Substitutions in an antibody Fv against a Paenibacillus DUF7674 protein

The binder covers a mostly helical surface of a DUF7674 domain-containing protein from Paenibacillus, where aromatic and aliphatic side chains lie among charged ones. Every structure and binding outcome here is computed, and none is measured.

Target sequence: MELNQEFLGHVFFGDEVATYVEGLLRENDDTEQIENFFNFFEWMATQTSLYIVQVLSTTILYDLGGYTYILQKAQSYMKPHTKRLSQEIEDLHSGKYFS

Starting Fv: VH: QVQLQQSGAELARPGASVKLSCKASGYTFTEYDMSWVKQRTGQGLEWIGENSIYDDKIYHNEKFRGKATLTADKSSSTAYVQLSSLTSEDSAVYFCARRKRLGALDYWGQGTLVTVSA VL: DVLMTQTPLSLPVSLGDQASISCRSSQSLLHEYVPQTLEWYLQKPGQSPKLLIYKASNRASGVPDRFSGSGSGTDFTLKISRVEAEDLGVYYCFQTLKYPLTFGGGTKLEIK

Co-folded model of the target and the binder:
Amino acid sequence: MELNQEFLGHVFFGDEVATYVEGLLRENDDTEQIENFFNFFEWMATQTSLYIVQVLSTTILYDLGGYTYILQKAQSYMKPHTKRLSQEIEDLHSGKYFS
Amino acid sequence: QVQLQQSGAELARPGASVKLSCKASGYTFTEYDMSWVKQRTGQGLEWIGENSIYDDKIYHNEKFRGKATLTADKSSSTAYVQLSSLTSEDSAVYFCARRKRLGALDYWGQGTLVTVSA
Amino acid sequence: DVLMTQTPLSLPVSLGDQASISCRSSQSLLHEYVPQTLEWYLQKPGQSPKLLIYKASNRASGVPDRFSGSGSGTDFTLKISRVEAEDLGVYYCFQTLKYPLTFGGGTKLEIK
Repeated sequence: MELNQEFLGHVFFGDEVATYVEGLLRENDDTEQIENFFNFFEWMATQTSLYIVQVLSTTILYDLGGYTYILQKAQSYMKPHTKRLSQEIEDLHSGKYFS
Repeated sequence: QVQLQQSGAELARPGASVKLSCKASGYTFTEYDMSWVKQRTGQGLEWIGENSIYDDKIYHNEKFRGKATLTADKSSSTAYVQLSSLTSEDSAVYFCARRKRLGALDYWGQGTLVTVSA
Repeated sequence: DVLMTQTPLSLPVSLGDQASISCRSSQSLLHEYVPQTLEWYLQKPGQSPKLLIYKASNRASGVPDRFSGSGSGTDFTLKISRVEAEDLGVYYCFQTLKYPLTFGGGTKLEIK
């Protein structure tokens, strides 16, 4: 029960964060706050918990990749581990994944 | 209000080419990819390919490589598919449909009927 | 290519019945970093397809809660809890995980 509630919280968190950050990037608003979010994403990307890394990749990074314009802005803020995960999603989208 | 307005029906002879248009309005054209989908009468849907409008990258279904050429004009917010070397197998309704990158086809055009007859 | 197989091809129902439509992919749609990008569309007679479900189980905006999607990996299901006349038409599943993007063959929901 506690694990299921924690999981649902992470899913809702990811969706809400993605929507909020997309808004900041679209408006070029509050670059300091954008930087803070991408520092937090890098912290997530460096965790040993696969669950935390997958919340980042399957919710936040996936949703930020939904618009080419937004993705390009987001990538300018991405730190190394976040950028690598974003590239994994991009490689799949370009058809390179299937082998 | 999102709209995808497709060009009118085409009647063509075998061997000819036709160019179908899909004019977008009510959203920022370059933020979405444009897919094209074929449906022969009484049959299912077949994905032709898509134009990633922002960076002009084309993703092809290999079945349609050489048959269908996807282009877009950002200044007029219009996507195109050109069908070449037409045969009776190309007689179908052709839909345009937009999607966010990595997203679902959330809005569709009304379709354009192409009829190829001798 | 990922082959999408739908069953049944035709599903006759009475209004108010529950309907269940199956979609099976020839390859798993599970991915370590990407959600399952499996979608359901309804094409009513004479109309363009309309999005019903995305990411296997999320209802698109404006879609009634009598529609539900489920499944994982290779096996996916669309359920309609109480069929209404406006639900009649052909249902398609669609995967966007791997290029080329592929539709299922369709399931016609029709009155008995």

Numbering runs sequentially along each chain. Binder residues are marked VH or VL, and unmarked residues belong to the target. Each design is built on the current lead, initially the starting Fv, and compared with it.

VH Leu102 rests against Tyr62, Gly65 and His93, with a backbone hydrogen bond to Tyr62, while VH Asp33 and VL Gln27 make no steady contact. Does VH Asp33Ser/VH Leu102Ser/VL Gln27Met gain or lose predicted affinity? Neither; it is conserved. VH Ser102 touches only Tyr62, but VL Met27 and VL Leu97 reach Phe98, which may offset the loss. The starting Fv remains the current lead.

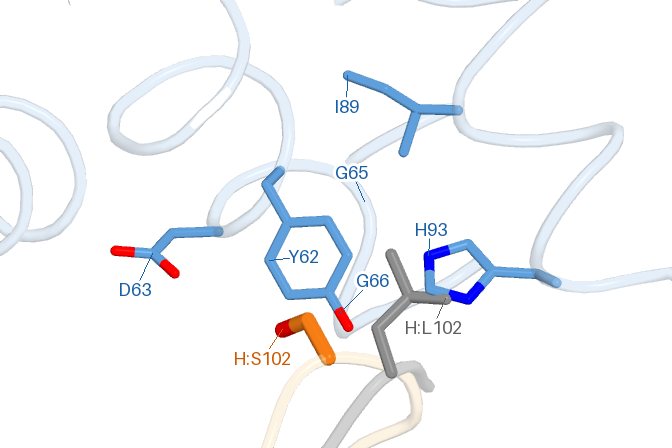
VH Leu102Ser near Tyr62, Gly65 and His93, with the old side chain gray, the new one orange and target residues blue. The close-ups each come from a single predicted structure, whose polar contacts are dashed; a bond that most other predictions lack is treated as absent in the text.

VH Lys100 lies against Gly66 and Tyr67, and VL Tyr99 packs against and hydrogen-bonds to His93. Would you expect VH Lys100Arg/VL Tyr99Gln to be a stronger or weaker binder? Stronger, by prediction, and it becomes the current lead. VH Arg100 keeps the packing and adds a salt bridge to Glu22 and a hydrogen bond to the Asp63 backbone, while VL Gln99 only grazes His93. Arginine's branched, charged tip may help, though neither substitution is tested alone.

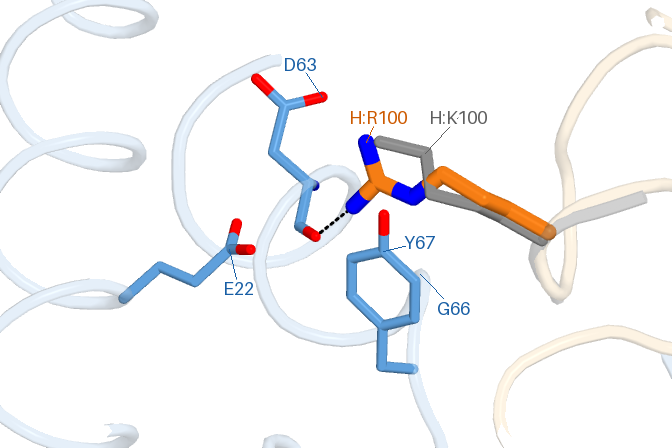
VH Lys100Arg with Glu22, Asp63, Gly66 and Tyr67.

VL Thr37 packs against Tyr62. Does VL Thr37Gln give the target a stronger predicted partner? No, an equivalent one, and it is set aside. The longer amide hydrogen-bonds to Tyr62, and VH Asp33 and VH Arg101 bond to His93, but VH Arg100 loses Glu22. The changes may cancel.

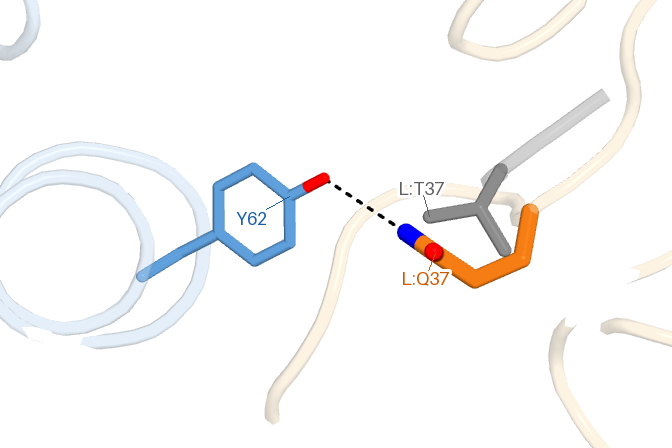
VL Thr37Gln beside Tyr62.

VH Tyr54 lies on Thr68 and Tyr69, and VL Leu97 brushes Leu92. Does modelled affinity rise or fall with VH Tyr54Met/VL Leu97Tyr? It holds level, so the current lead stays. VH Met54 finds no steady contact, while VL Tyr97 meets Phe98 through packing and a backbone hydrogen bond. The binder shifts, and VH Asp33 and VH Glu50 form salt bridges with Lys96, apparently trading one set of contacts for another.

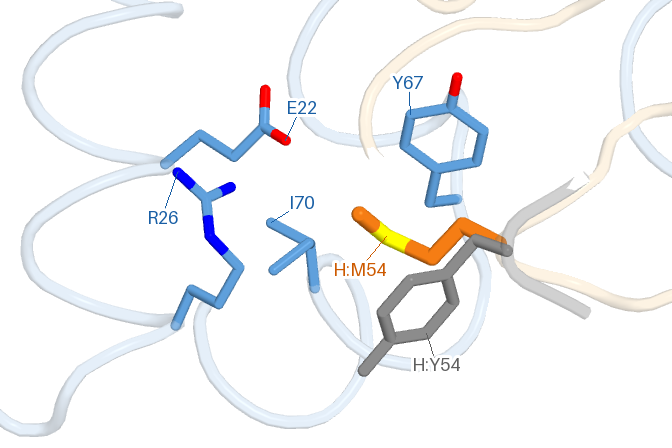
VH Tyr54Met near Arg26 and Tyr67, with the old binder laid onto the new pose.

VL Thr37 and VL Lys55 both touch Tyr62, and the lysine forms a salt bridge with Asp63. Is VL Thr37Gln/VL Lys55Arg predicted to bind more strongly or more weakly? Comparably, and it is not kept. VL Gln37 again bonds to Tyr62, and VL Arg55 keeps the packing without the salt bridge. Since VL Thr37Gln alone is also neutral, that bridge seems dispensable.

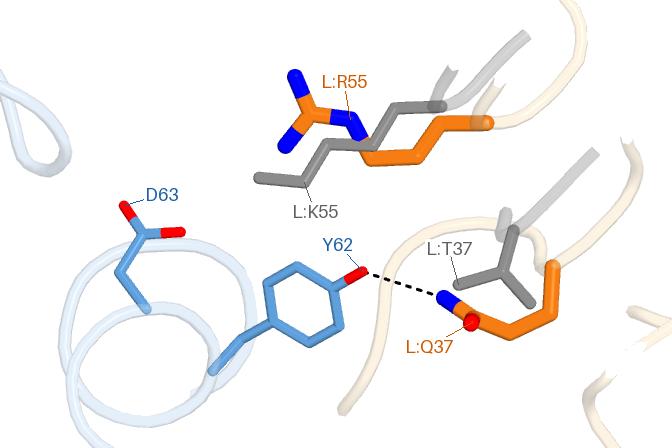
VL Lys55Arg and VL Thr37Gln with Tyr62 and Asp63.

VH Tyr54 covers Thr68 and Tyr69, while VH Arg100 engages Glu22, Asp63, Gly66 and Tyr67. Would VH Tyr54Gln/VH Arg100Ala make a stronger partner? No, a far weaker one by prediction, and it is dropped. No reliable binding arrangement emerges. Alanine cannot match arginine's reach or charge, a plausible cause, but the tyrosine ring disappears too.

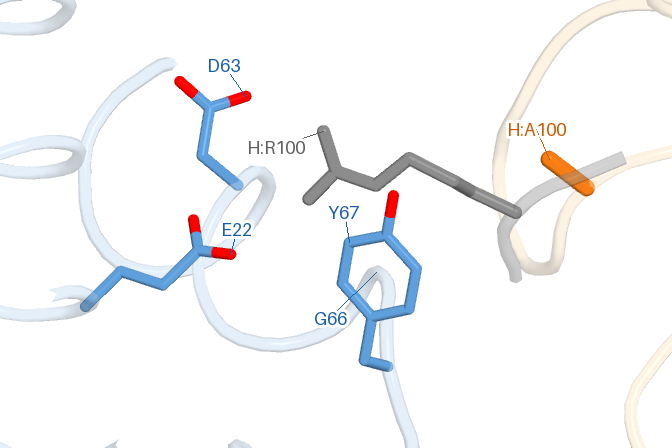
VH Arg100Ala with Glu22, Asp63, Gly66 and Tyr67.

VL Glu32 hydrogen-bonds to Gln54 through its backbone. Does VL Glu32Gln gain or lose computed affinity? Neither, and the current lead stands. The bond survives and the glutamine touches Leu50, suggesting that the negative charge contributes little here.

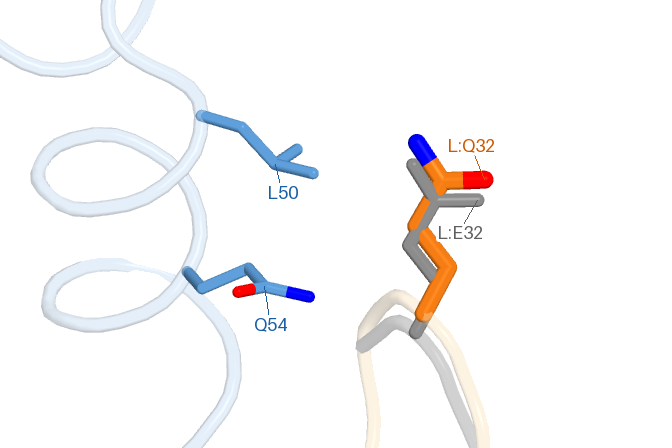
VL Glu32Gln beside Leu50 and Gln54.

VL Lys55 reaches both Tyr62 and Asp63. Would you call VL Lys55Asn a stronger or weaker binder? Weaker, in the prediction, so it is discarded. Asparagine makes no steady contact, and VH Arg100 loses Glu22. Because arginine is tolerated at VL position 55 without a salt bridge, the likely requirement is a side chain long enough to lie against Tyr62, perhaps helped by positive charge.

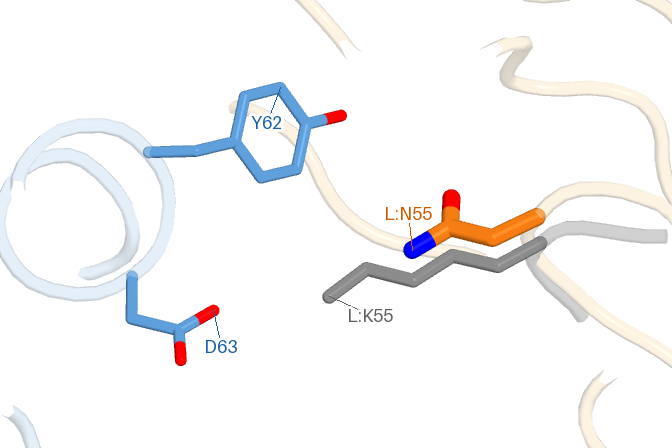
VL Lys55Asn near Tyr62 and Asp63.

VH Tyr32 packs on Tyr67, VH Arg99 skims His93, and VL Leu101 has no steady contact. Does VH Tyr32Phe/VH Arg99Asn/VL Leu101Tyr offer a stronger predicted partner? Yes, and it becomes the current lead. VH Phe32 stays on Tyr67, VH Asn99 has no steady contact, and VL Tyr101 grazes His93. VH Glu50 now hydrogen-bonds to His93, and VH Arg100 exchanges Glu22 and Asp63 for Tyr62. The benefit may be indirect and cannot be assigned to one substitution.

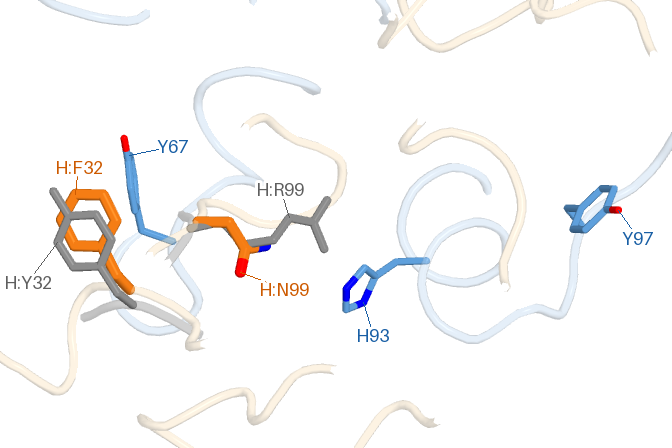
VH Tyr32Phe and VH Arg99Asn with Tyr67, His93 and Tyr97.

VL Glu32 makes its backbone bond to Gln54, and VL Thr37 touches Tyr62. Does VL Glu32Pro/VL Thr37Gln gain or lose predicted affinity? It gains, and takes over as the current lead. Proline keeps the backbone bond, while glutamine both packs against and bonds to Tyr62. Proline may steady the loop, but VL Thr37Gln was neutral only in an earlier lead, so either substitution could contribute here.

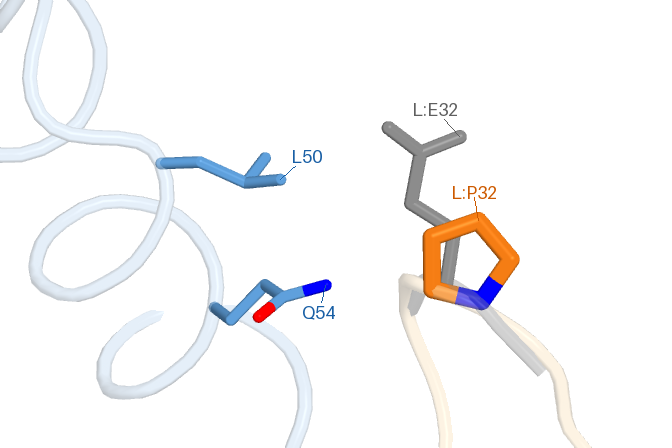
VL Glu32Pro beside Leu50 and Gln54.

VH Lys57 lightly touches Phe98, and VL Pro35 sits against Thr58 and Tyr62. Is VH Lys57Phe/VL Pro35Tyr modelled as a stronger or weaker binder? Much weaker, and it is dropped. VH Phe57 makes no steady contact, VL Tyr35 only brushes Thr58, and VH Arg100 loses Tyr62. A bulky ring may fit poorly where the compact proline sat, though the other substitution could share the blame.

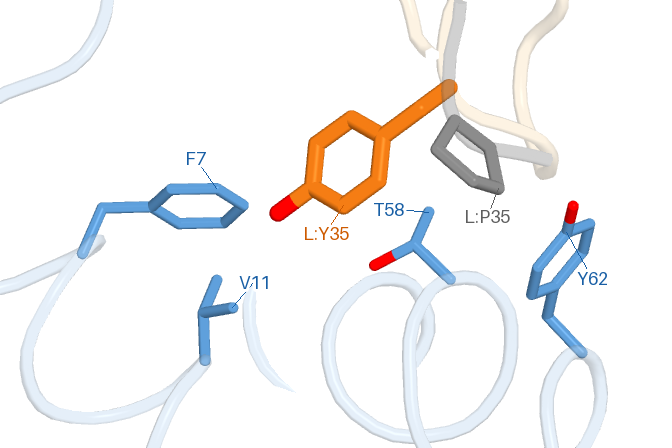
VL Pro35Tyr with Phe7, Val11, Thr58 and Tyr62.

VH Tyr54 now spans Thr68, Tyr69 and Gln72, while VL Lys55 lies on Tyr62. Does VH Tyr54Ser/VL Lys55Ser give the target a stronger partner? No, a weaker one is predicted, and it is not kept. VH Ser54 touches and hydrogen-bonds to Thr68 alone, and VL Ser55 has no steady contact. Both serines cover less surface, and the result echoes the earlier shortening of VL Lys55.

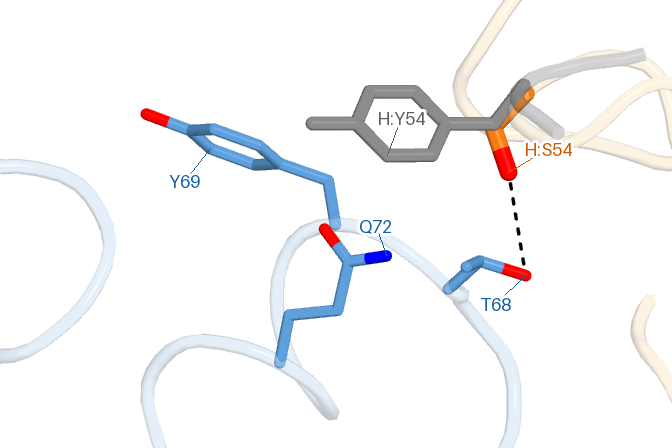
VH Tyr54Ser with Thr68, Tyr69 and Gln72.

VH Tyr54 covers that same patch, VL Val34 nestles among Tyr62, Ile89 and Leu92, and VL Tyr101 grazes His93. Does computed affinity rise or fall with VH Tyr54Glu/VL Val34Ile/VL Tyr101His? Neither, so the current lead stays. VH Glu54 barely reaches Thr68, VL Ile34 swaps Ile89 for Tyr97, and VL His101 brushes Lys96. The binder shifts again, and salt bridges from VH Asp33 and VH Glu50 to Lys96 may compensate for lost contacts with Arg26 and Tyr67.

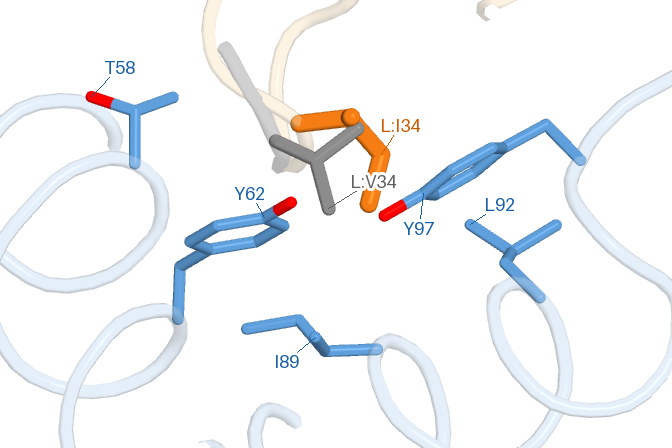
VL Val34Ile with Tyr62, Ile89, Leu92 and Tyr97.

VH Asp55 skims Thr68, and VL Pro35 packs against Thr58 and Tyr62. Would VH Asp55Pro/VL Pro35Ala bind more strongly or more weakly? Far more weakly, by prediction, and it is discarded. The complex cannot be placed with confidence. Adding one proline and removing another could disturb either loop.

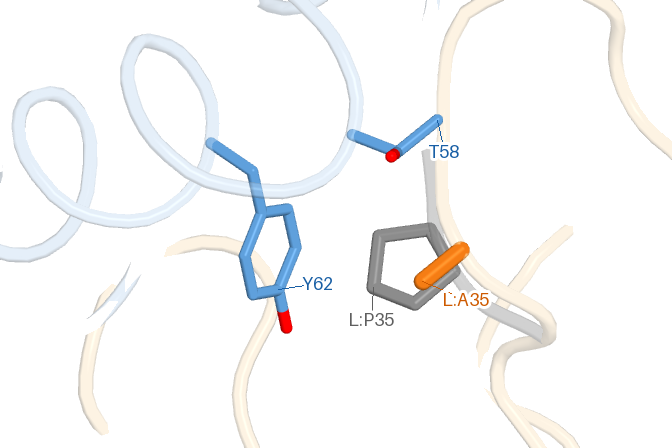
VL Pro35Ala near Thr58 and Tyr62.

VH Ile58 brushes Phe98, while VH Leu102 packs on Leu92 and His93 and bonds to Tyr62 through its backbone. Is VH Ile58Val/VH Leu102Val a stronger predicted partner? No, a weaker one, and it is set aside. VH Val58 has no steady contact, VH Val102 retains only His93, and VH Glu50 and VH Tyr59 let go of that histidine. Valine may fit less well, though the earlier neutral design with serine at VH position 102 argues against size alone as the reason.

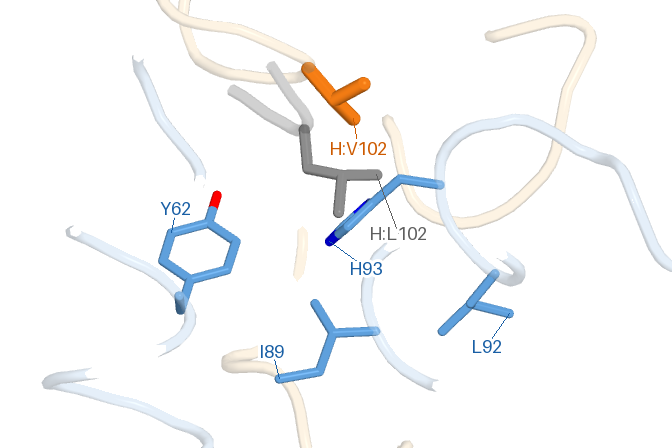
VH Leu102Val with Tyr62, Leu92 and His93.

VH Arg101 forms a salt bridge with Glu90 and hydrogen bonds to Gly66, Thr68 and His93, while VL Pro35 rests on Thr58 and Tyr62. Does VH Arg101Thr/VL Pro35Ser gain or lose predicted affinity? It loses heavily and is dropped. No dependable complex is modelled. Threonine is uncharged and probably too short to sustain arginine's network, but the proline's removal could also be responsible.

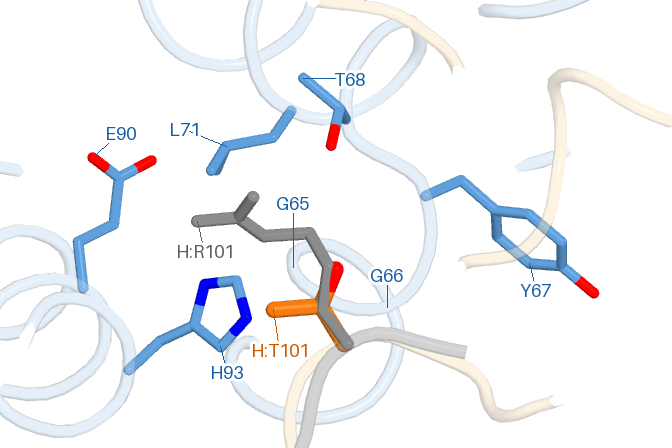
VH Arg101Thr with Gly66, Thr68, Glu90 and His93.

VH Leu102 contacts Tyr62, Leu92 and His93, and VL Gln99 now hydrogen-bonds to the His93 backbone. Would you expect VH Leu102Lys/VL Gln99Arg to be stronger or weaker? Its predicted binding is weaker, and it is not kept. VL Arg99 retains the bond, and VH Lys102 adds Gly65, Ile89 and a salt bridge to Glu90 while leaving Leu92. VH Glu50 and VH Tyr59 again lose His93. Burying a charge close to VH Arg101 may cost more than the new bridge returns, although neither substitution is isolated.

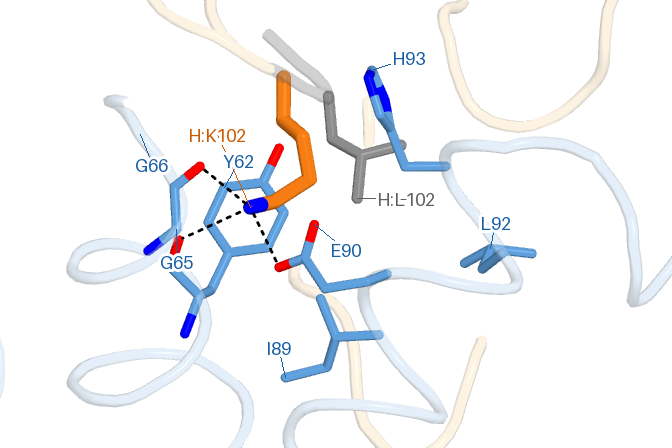
VH Leu102Lys with Tyr62, Gly65, Ile89, Glu90 and His93.

VL Leu97 packs against Leu92. Does VL Leu97Phe give the target a stronger predicted partner? Yes, and it becomes the current lead. Phenylalanine keeps Leu92 and reaches Phe98, while VL His31 gains the target's Tyr97. VH Arg100 moves from Tyr62 to Tyr67. This lone substitution earns the credit, probably by extending nonpolar packing to the target's aromatic end.

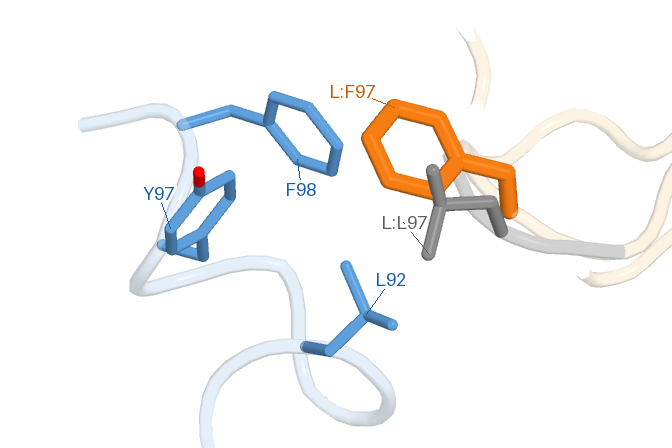
VL Leu97Phe with the target's Leu92, Tyr97 and Phe98.

That design is the best overall and is predicted to bind far better than the starting Fv, with a confidently modelled interface. It carries VH Tyr32Phe/Arg99Asn/Lys100Arg and VL Glu32Pro/Thr37Gln/Leu97Phe/Tyr99Gln/Leu101Tyr.

Final Fv: VH: QVQLQQSGAELARPGASVKLSCKASGYTFTEFDMSWVKQRTGQGLEWIGENSIYDDKIYHNEKFRGKATLTADKSSSTAYVQLSSLTSEDSAVYFCARNRRLGALDYWGQGTLVTVSA VL: DVLMTQTPLSLPVSLGDQASISCRSSQSLLHPYVPQQLEWYLQKPGQSPKLLIYKASNRASGVPDRFSGSGSGTDFTLKISRVEAEDLGVYYCFQTFKQPYTFGGGTKLEIK

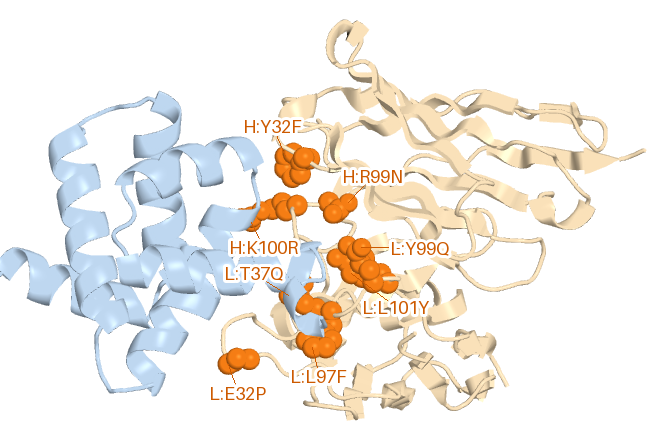
The final complex, with the target pale blue, the binder pale orange and side chains that differ from the start as orange spheres.

The predictions favor nonpolar cover for Tyr62, Ile89, Leu92 and Phe98: valine at VL 34, proline at VL 35, phenylalanine at VL 97 and leucine at VH 102. Tyr62 also suits a long, basic side chain at VL 55. Around Gly66, Glu90 and His93, they favor arginines at VH 100 and 101, with VH Glu50 and VL Gln99 as hydrogen-bond partners for His93. Rings at VH 32 and 54 cover Tyr67 to Tyr69, although designs lacking the latter can hold level by shifting. Gln54 takes a backbone bond from VL 32, which proline can supply.

They disfavor shortening VL Lys55. Replacing VL Pro35, shrinking either VH arginine, or putting valine or lysine at VH 102 also looks best avoided, though each was tested only alongside another substitution. An added salt bridge does not by itself promise better predicted binding to this surface.